# A nanobody against a GCN5-related N-acetyltransferase

The target, a GCN5-related N-acetyltransferase from Bacillota: MTDNNNLVFPKLETDRLILKEMLIEDAASIFHIFADEEIMKDYGRFPMKSIEEAESLIAMFDENSKNGKGIRWGILLKEENKIIGTCGYHNWNKRHSRAEIGYELSKDAWRKGYIKEAVKAIIDYGYEIMDLNRIEAVVYPENEASIRSLINHGFMKEGLLEEYAFFRNVYQDLIMFSLLKKNWLKK

The starting binder, a nanobody (VHH): QVQLVESGGGMVQPGGSLRLSCAASGFTFSKFYMSWVRRAPGKGPEWVSDITYSGKETWYADSVKGRFTISRDNAKNTLYLQMNSLKPEDTALYYCARNLPIGPTGEDHWGQGTQVTVSS

Co-folded model of the target and the binder:
């Protein structure tokens, strides 16, 4: 929902994509994406088992938006009129003008430049509309695709966060990346 | 303002049973995964169990499988952990946690915990 006096979710448009608010009717598309074992492996999570889990994810995105903690778009591919992923921000800290970027894409949509297109759009939104100074990303060291995507968008590796995440009795390393506004302006 | 309040801890002898409860407020409880995590004296956190939004799927650490049962009552916004056949190594502070299915960091809010002590 709106995080200011506009009262509408900000829709973004790119050449091939519409970045839109996810509604309960999108749960089946979201479930299809998050039921994929390979996609969820990079998150250290089990695949979704039911559409109700996708409904709960959509509810979490809505709660975060209403509480000013983030914003998450569904990535709609215009050509197919089909949700192919999600992207957006979480851990939005308005006092320090920073947020963490996250995204995932259906396996069928990989390697077609859709993530590059979507991430560029939300980075621009983050700096121009959300008034961010710093966009952060954390990725598993094994997630080479996400690392390449971040570097291609101008993110700089800041360091290894040793044992930063704890999931089902495994401490896991993450790599911190950042894109500062001053470096985004140079592009 | 997410709030999670654990209760039901206490002292029990080996082989005994306890049932932990976690009262949730400040969010739509039925839309979130929930977890139990514990911290033994002098040790880091240990994941104990997860449960889906509906309660249809559950997961357990090997150390508790067959002895502990996670459950939830969405009408009462309450998470439970039934602990049977308790062992001294189950002694820990037990936390209820709200679990998020997105991002590499899973739990976004923890309660303050309830102490379970298993000793003769």
């Amino acid at each position: 929902m709106t995080d200011n006096n506009n009262l509408v979710f900000p829709k973004l448009e790119t050449d091939r994509l519409i970045l839109k608010e996810m509604l309960i009717e999108d749960a089946a598309s979201i479930f299809h994406i998050f039921a994929d074992e390979e996609i969820m492996k990079d998150y250290g999570r089990f695949p979704m088992k039911s559409i109700e889990e996708a409904e709960s994810l959509i509810a979490m995105f809505d709660e975060n938006s209403k509480n000013g903690k983030g914003i998450r778009w569904g990535i709609l591919l215009k050509e197919e009129n089909k949700i192919i992923g999600t992207c957006g921000y979480h851990n939005w800290n308005k006092r320090h003008s920073r947020a963490e970027i996250g995204y995932e894409l259906s396996k069928d949509a990989w390697r077609k430049g859709y993530i590059k297109e979507a991430v560029k759009a939300i980075i621009d939104y983050g700096y121009e509309i959300m008034d961010l100074n710093r966009i952060e990303a954390v990725v598993y060291p094994e997630n080479e695709a996400s690392i390449r995507s971040l570097i291609n968008h101008g993110f700089m590796k800041e360091g290894l966060l040793e044992e930063y995440a704890f999931f089902r009795n495994v401490y896991q390393d993450l790599i911190m990346f950042s894109l500062l506004k001053k470096n985004w302006l140079k592009k | 303002q997410v709030q999670l309040v654990e209760s039901g801890g206490g002292m029990v002898q080996p082989g005994g049973s306890l049932r932990l409860s976690c009262a949730a407020s400040g969010f739509t409880f039925s839309k979130f995964y929930m977890s139990w995590v514990r911290r033994a004296p002098g040790k880091g956190p240990e994941w104990v169990s997860d449960i889906t939004y509906s309660g249809k799927e559950t997961w357990y650490a090997d150390s508790v499988k067959g002895r502990f049962t996670i459950s939830r009552d969405n009408a009462k916004n309450t998470l439970y952990l039934q602990m049977n056949s308790l062992k001294p190594e189950d002694t820990a502070l037990y936390y209820c946690a709200r679990n998020l299915p997105i991002g590499p960091t899973g739990e976004d809010h923890w309660g303050q915990g309830t102490q379970v002590t298993v000793s003769s």

The site on the target includes a helix bearing acidic E52, E53, E55 and E63 alongside nonpolar L57, M60 and F61. Strands contribute R72, H90, E100, E104, V138 and Y164, and loops add R45, K49 and N91. Numbering runs sequentially along each chain, without an antibody scheme.

All structures and effects on binding here come from computation, not measurement. Each mutant is made from, and compared with, the best design so far, called the incumbent. The first incumbent is the starting nanobody, which has no reliable placement on the target.

## 1. F27Y, K31A, P101M and I102M

Two changes fall in the binder's CDR1 loop and two in CDR3, at positions with no assignable contacts. The set is predicted to be harmless but brings no gain, so the incumbent stays. The mutant also lacks a reliable placement, leaving no contacts to interpret.

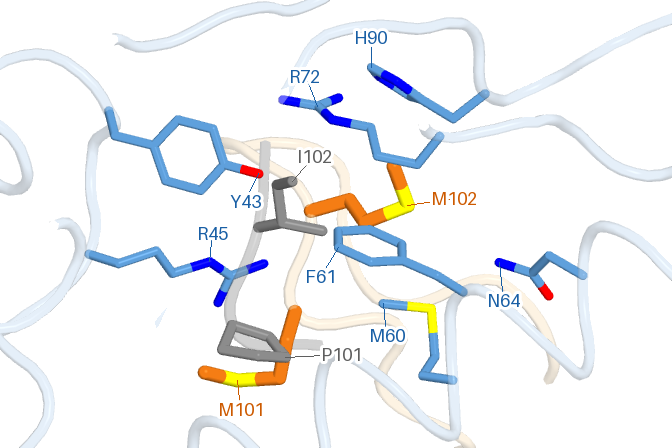
Binder changes I102M and P101M are shown with target Y43, R45, M60 and F61, with old side chains gray, new ones orange and target residues blue. Each close-up shows one of several predicted models, with close polar atoms joined by dashes; the text goes by what most predictions agree on, which may be fewer bonds.

## 2. G26R, T52V, I102Y and G103F

The still unplaced binder receives arginine in CDR1, valine in CDR2 and adjacent aromatic rings in CDR3. This combination is predicted to be helpful and becomes the incumbent.

An interface now emerges. Binder F103 lies against target M60, F61, R72 and H90 and makes a backbone hydrogen bond to R45, while binder Y102 meets target M40 and L57. Binder R26 and V52 only graze target E63 and E53, respectively. Burial of the rings plausibly anchors the loop, although no change is tested alone.

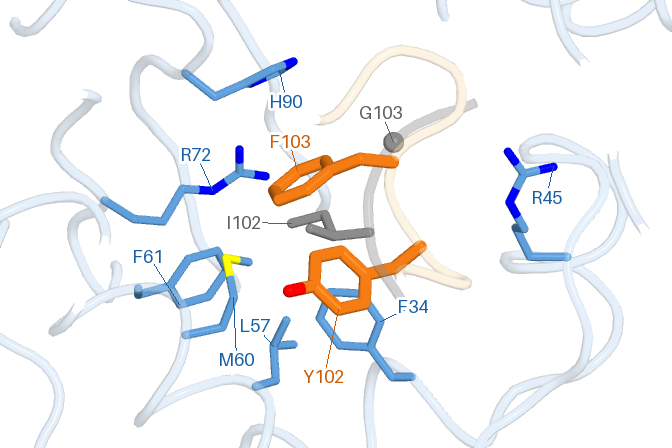
Binder changes I102Y and G103F appear with target L57, M60, F61, R72 and H90.

## 3. Y53R, W59Q, P101W and T105I

In CDR2, binder Y53 rests on target E52, and binder W59 on target R168. In CDR3, binder P101 makes a backbone hydrogen bond to target R45, while binder T105 hydrogen-bonds to target N91 and E100 and touches V138 and Y164.

The changes are predicted to be very harmful, and the mutant has no dependable pose. Isoleucine lacks threonine's hydroxyl, which may matter, but so may the loss of the CDR2 rings.

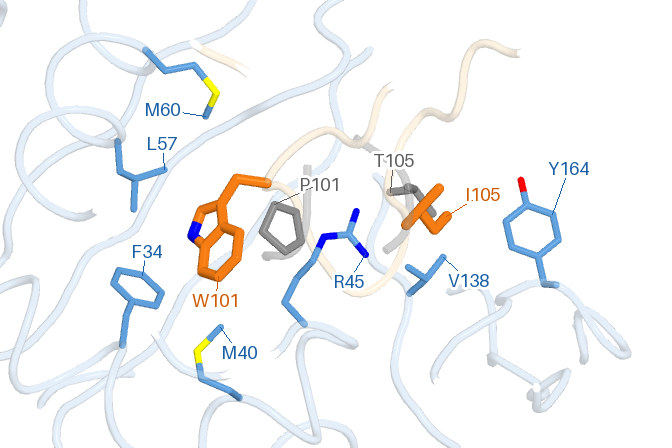
Binder changes T105I and P101W are drawn with target R45, M60, V138 and Y164.

## 4. F32V, D50E, P104T and T105I

Binder F32 in CDR1 covers target M60, and binder D50 in CDR2 forms a salt bridge with target R168. In CDR3, P104 sits against target Y140 and L174, and T105 bonds to target N91 and E100.

The predicted effect is severely harmful, again with no reliable placement. T105I is shared with the preceding mutant and is therefore a suspect, though its effect is not isolated.

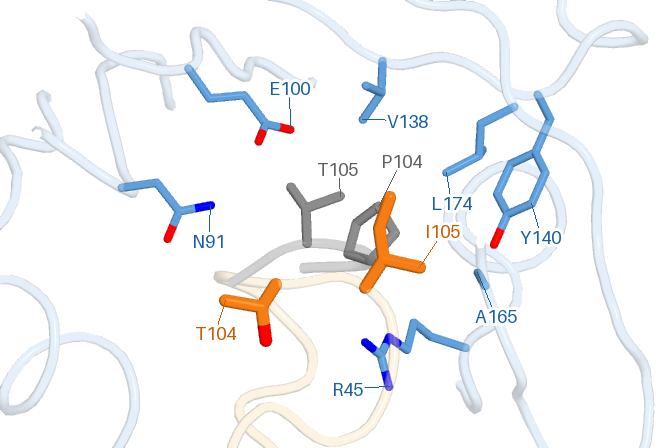
Target N91, E100, Y140 and L174 accompany binder changes T105I and P104T.

## 5. P101S and F103Y

Both CDR3 residues make backbone hydrogen bonds to target R45, and the binder's F103 ring contacts target M60, F61, R72 and H90. The pair is predicted to be helpful and is carried forward.

Binder S101 brushes target R45 and F167, and binder Y103 retains target M60 and H90. Nearby, binder Y102 gains target F61, and binder T105 adds a hydrogen bond to target N91. Binder P45 and E107 lose target F166 and K69, respectively. Removing proline's constraint may let the neighbors settle better, but the new tyrosine could also contribute.

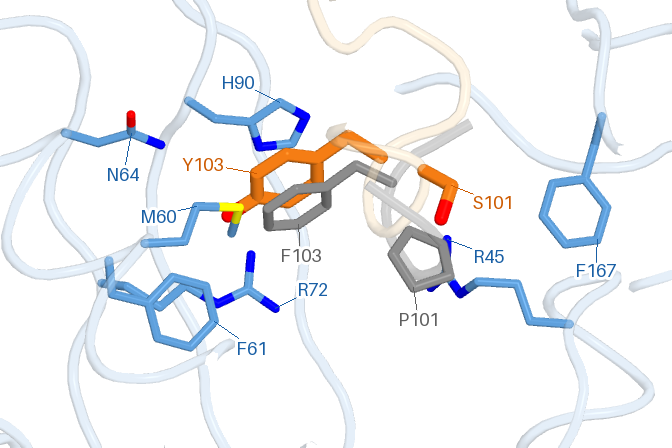
Binder changes F103Y and P101S appear with target R45, M60, H90 and F167.

## 6. S54K, R98N, Y102W and Y103E

Binder S54 in CDR2 grazes target E52, and R98 in CDR3 pairs with target E63. Binder Y102 contacts target F34, R45, L57, M60 and F61 and hydrogen-bonds to E104, while binder Y103 touches target M60 and H90.

Together the changes are predicted to be harmful. Binder K54 gains a backbone hydrogen bond to target E52, and binder W102 keeps target L57 and F61, but binder N98 has no lasting partner. Binder E103 pairs with target R72 yet approaches acidic E104. That repulsion and the lost E63 salt bridge may outweigh the gains.

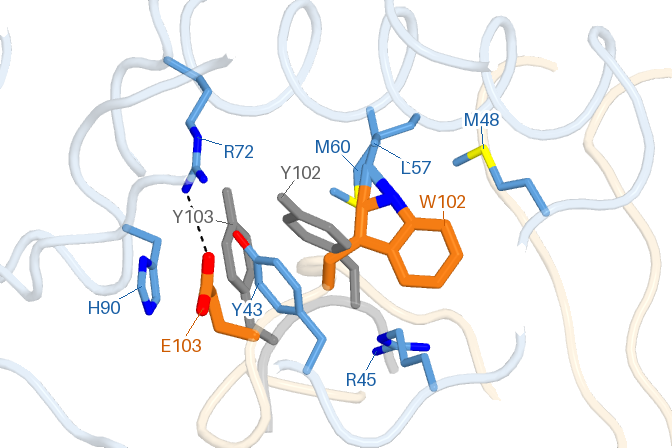
Binder changes Y102W and Y103E are shown with target M48, L57, R72 and H90.

## 7. Y103D and T105Q

These CDR3 changes replace the ring lying on target M60 and H90 and the threonine bonded to target N91 and E100. They are predicted to be strongly harmful, and no trustworthy pose remains. Aspartate may be costly to bury where a ring sat, and glutamine may be too long to reproduce threonine's bonds.

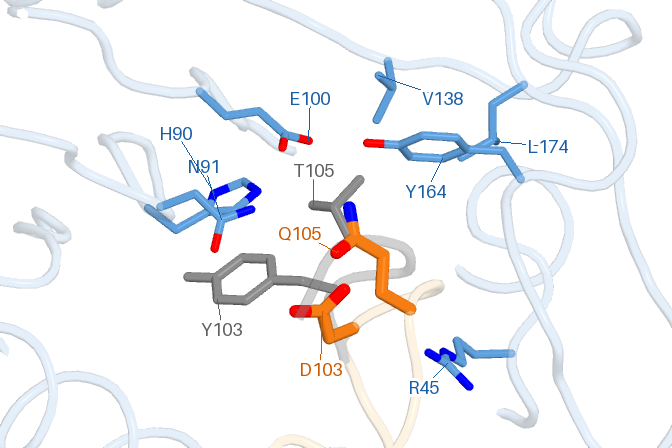
Target H90, N91, E100 and Y164 are drawn with binder changes T105Q and Y103D.

## 8. K31P

Binder K31 in CDR1 makes a backbone hydrogen bond to target S56. Proline is predicted to be harmless, with no real advantage, and the incumbent stands. Binder P31 keeps the bond and touches target A59, while binder Y33 and P45 gain target S56 and F166, respectively. The tolerance probably arises because the bond needs no lysine side chain.

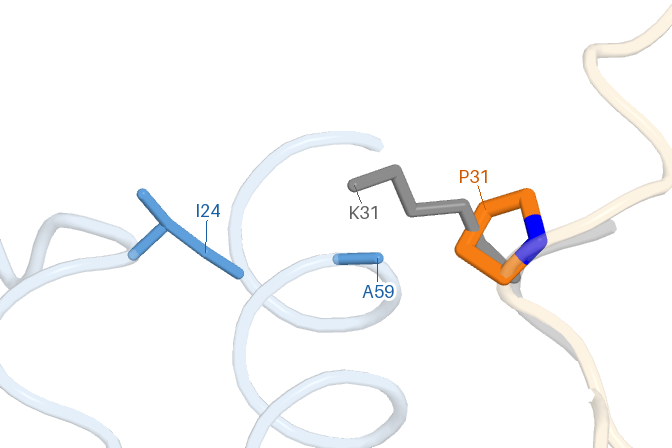
Binder change K31P appears with target I24 and A59.

## 9. Y53K and P104Q

In CDR2, binder Y53 leans on target E52 and hydrogen-bonds to E55; in CDR3, P104 meets target Y140 and L174. Replacing both is predicted to be very harmful and leaves the placement uncertain. Lysine might seem suited to an acidic helix, but its charge apparently cannot offset the loss of one or both rings.

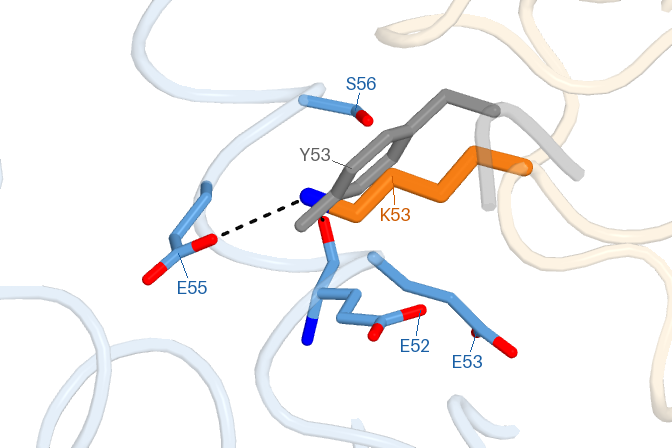
Binder change Y53K is shown with target E52, E53, E55 and S56.

## 10. S54D, R98F, Y102F and Y103A

Binder S54 skims target E52, and binder R98 pairs with target E63. The CDR3 tyrosines both touch target M60, with binder Y102 also bonding to target E104.

A strongly harmful effect is predicted, without a dependable pose. Possible causes include placing an acid near target E52, breaking the salt bridge and removing the ring at binder position 103.

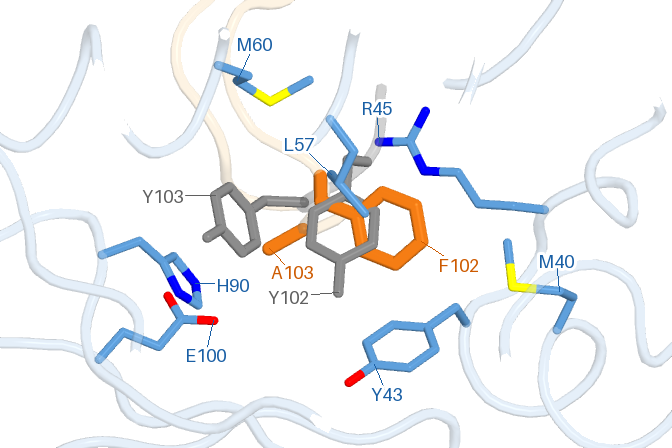
Binder changes Y102F and Y103A appear with target Y43, L57, M60 and H90.

## 11. Y53H and T105N

Binder Y53 engages target E52 and E55, while binder T105 bonds to target N91 and E100 and rests against V138 and Y164. The two changes are predicted to be highly harmful.

Binder H53 still lies on target E52 and bonds to its backbone, but binder N105 merely brushes target Y164. The larger contact loss suggests that polarity cannot substitute for threonine's compact, branched shape, though histidine may share the blame.

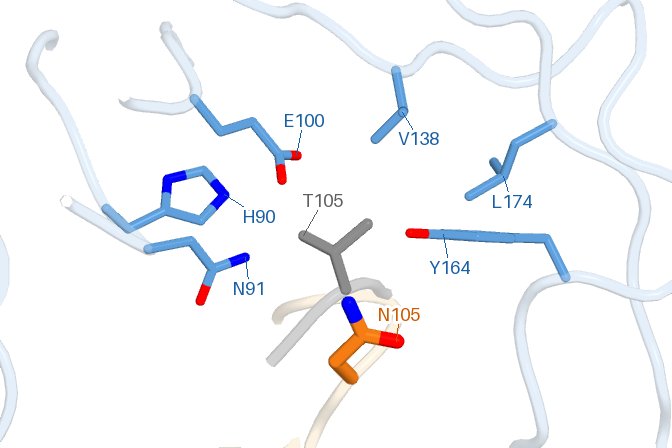
Target N91, E100, V138 and Y164 accompany binder change T105N.

## 12. L100F

Binder L100 in CDR3 touches target M60. Phenylalanine here is predicted to be harmful. The ring finds no stable partner, and binder Y102 loses its hydrogen bond to target E104, although binder P45 and V52 gain contacts. A bulky, rigid side chain may disturb the neighboring loop.

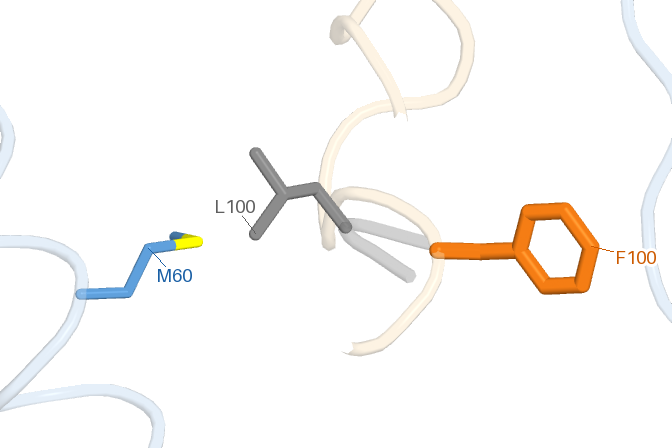
Binder change L100F is drawn with target M60.

## 13. Y103L

The binder's Y103 ring lies against target M60 and H90. Exchanging it for leucine is predicted to be very harmful.

Binder L103 keeps target H90 and makes a backbone hydrogen bond to R45, but loses M60. Binder Y102 and T105 also lose hydrogen bonds to target E104 and N91, respectively. Hydrophobicity alone seems insufficient, and a broad aromatic face may hold the loop in register.

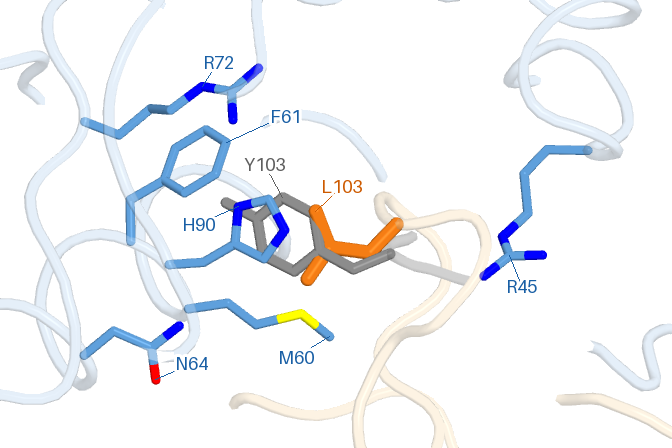
Binder change Y103L appears with target R45, M60, R72 and H90.

## 14. L100K

Lysine replaces the CDR3 leucine that touches target M60. The change is predicted to be harmless, without benefit, and is not kept. Binder K100 only grazes target F167. The leucine's contact thus appears dispensable, and a flexible chain may move aside where phenylalanine cannot.

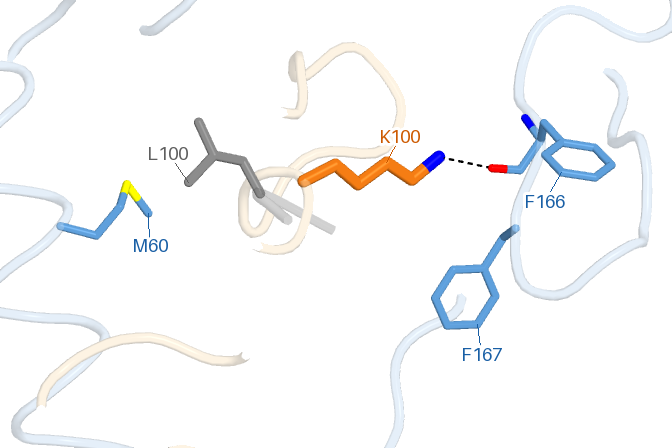
Binder change L100K is shown with target M60, F166 and F167.

## 15. Y102I

Binder Y102 contacts target F34, R45, L57, M60 and F61 and hydrogen-bonds to R45 and E104. Restoring the original isoleucine is predicted to be very helpful, and this mutant becomes the incumbent.

Binder I102 touches only target F34 and L57. Elsewhere, binder Y33 gains a backbone hydrogen bond to target S56, binder D50 pairs with target K49, and framework P45 regains target F166. Framework W47 leaves target R168 and N169. Binder Y103 now hydrogen-bonds to target R72, E104 and the backbone of the target's own Y103. The smaller residue probably gives the neighboring ring room to seat, a benefit unavailable to the starting binder with its G103.

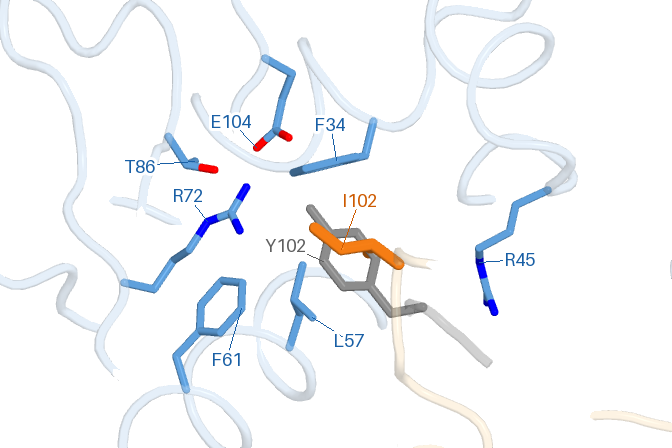
Binder change Y102I appears with target F34, L57, F61 and E104.

## What the target wants

The best design is mutant 15, which carries G26R, T52V, P101S and G103Y and is predicted to bind far better than the start.

Its sequence: QVQLVESGGGMVQPGGSLRLSCAASRFTFSKFYMSWVRRAPGKGPEWVSDIVYSGKETWYADSVKGRFTISRDNAKNTLYLQMNSLKPEDTALYYCARNLSIYPTGEDHWGQGTQVTVSS

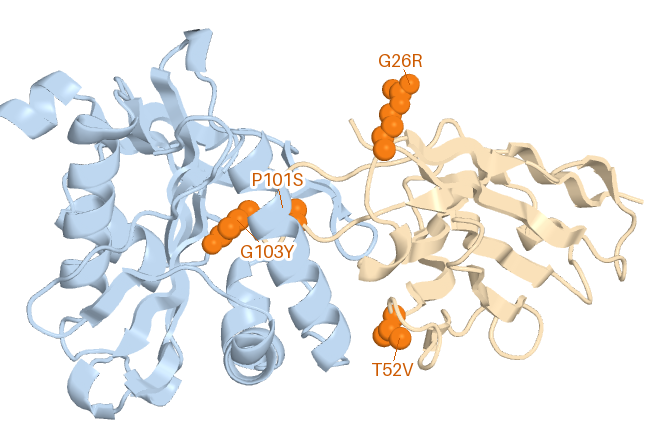
The whole final complex shows the target in pale blue and the binder in pale orange, with side chains that differ from the start as orange spheres.

The predictions favor an interface centered on CDR3. The clearest preferences are for a compact aliphatic residue at binder 102, against target F34 and L57, and an aromatic ring at binder 103, where tyrosine lies on target H90 and bonds to R72 and E104. Binder S101, P104 and T105 are also favored, though only on evidence from combined changes. The proline meets target Y140 and L174, and the threonine bonds to target N91 and E100.

Along the target helix, the modelled support includes binder F32 on target M60, binder Y53 on target E52 and E55, and positive binder R98 opposite target E63. Binder position 31 tolerates proline, and position 100 tolerates lysine.

The predictions argue against phenylalanine at binder 100, against leucine, small or acidic residues at 103, and against replacing T105. They also disfavor a second tyrosine beside binder Y103, however extensive its own contacts look.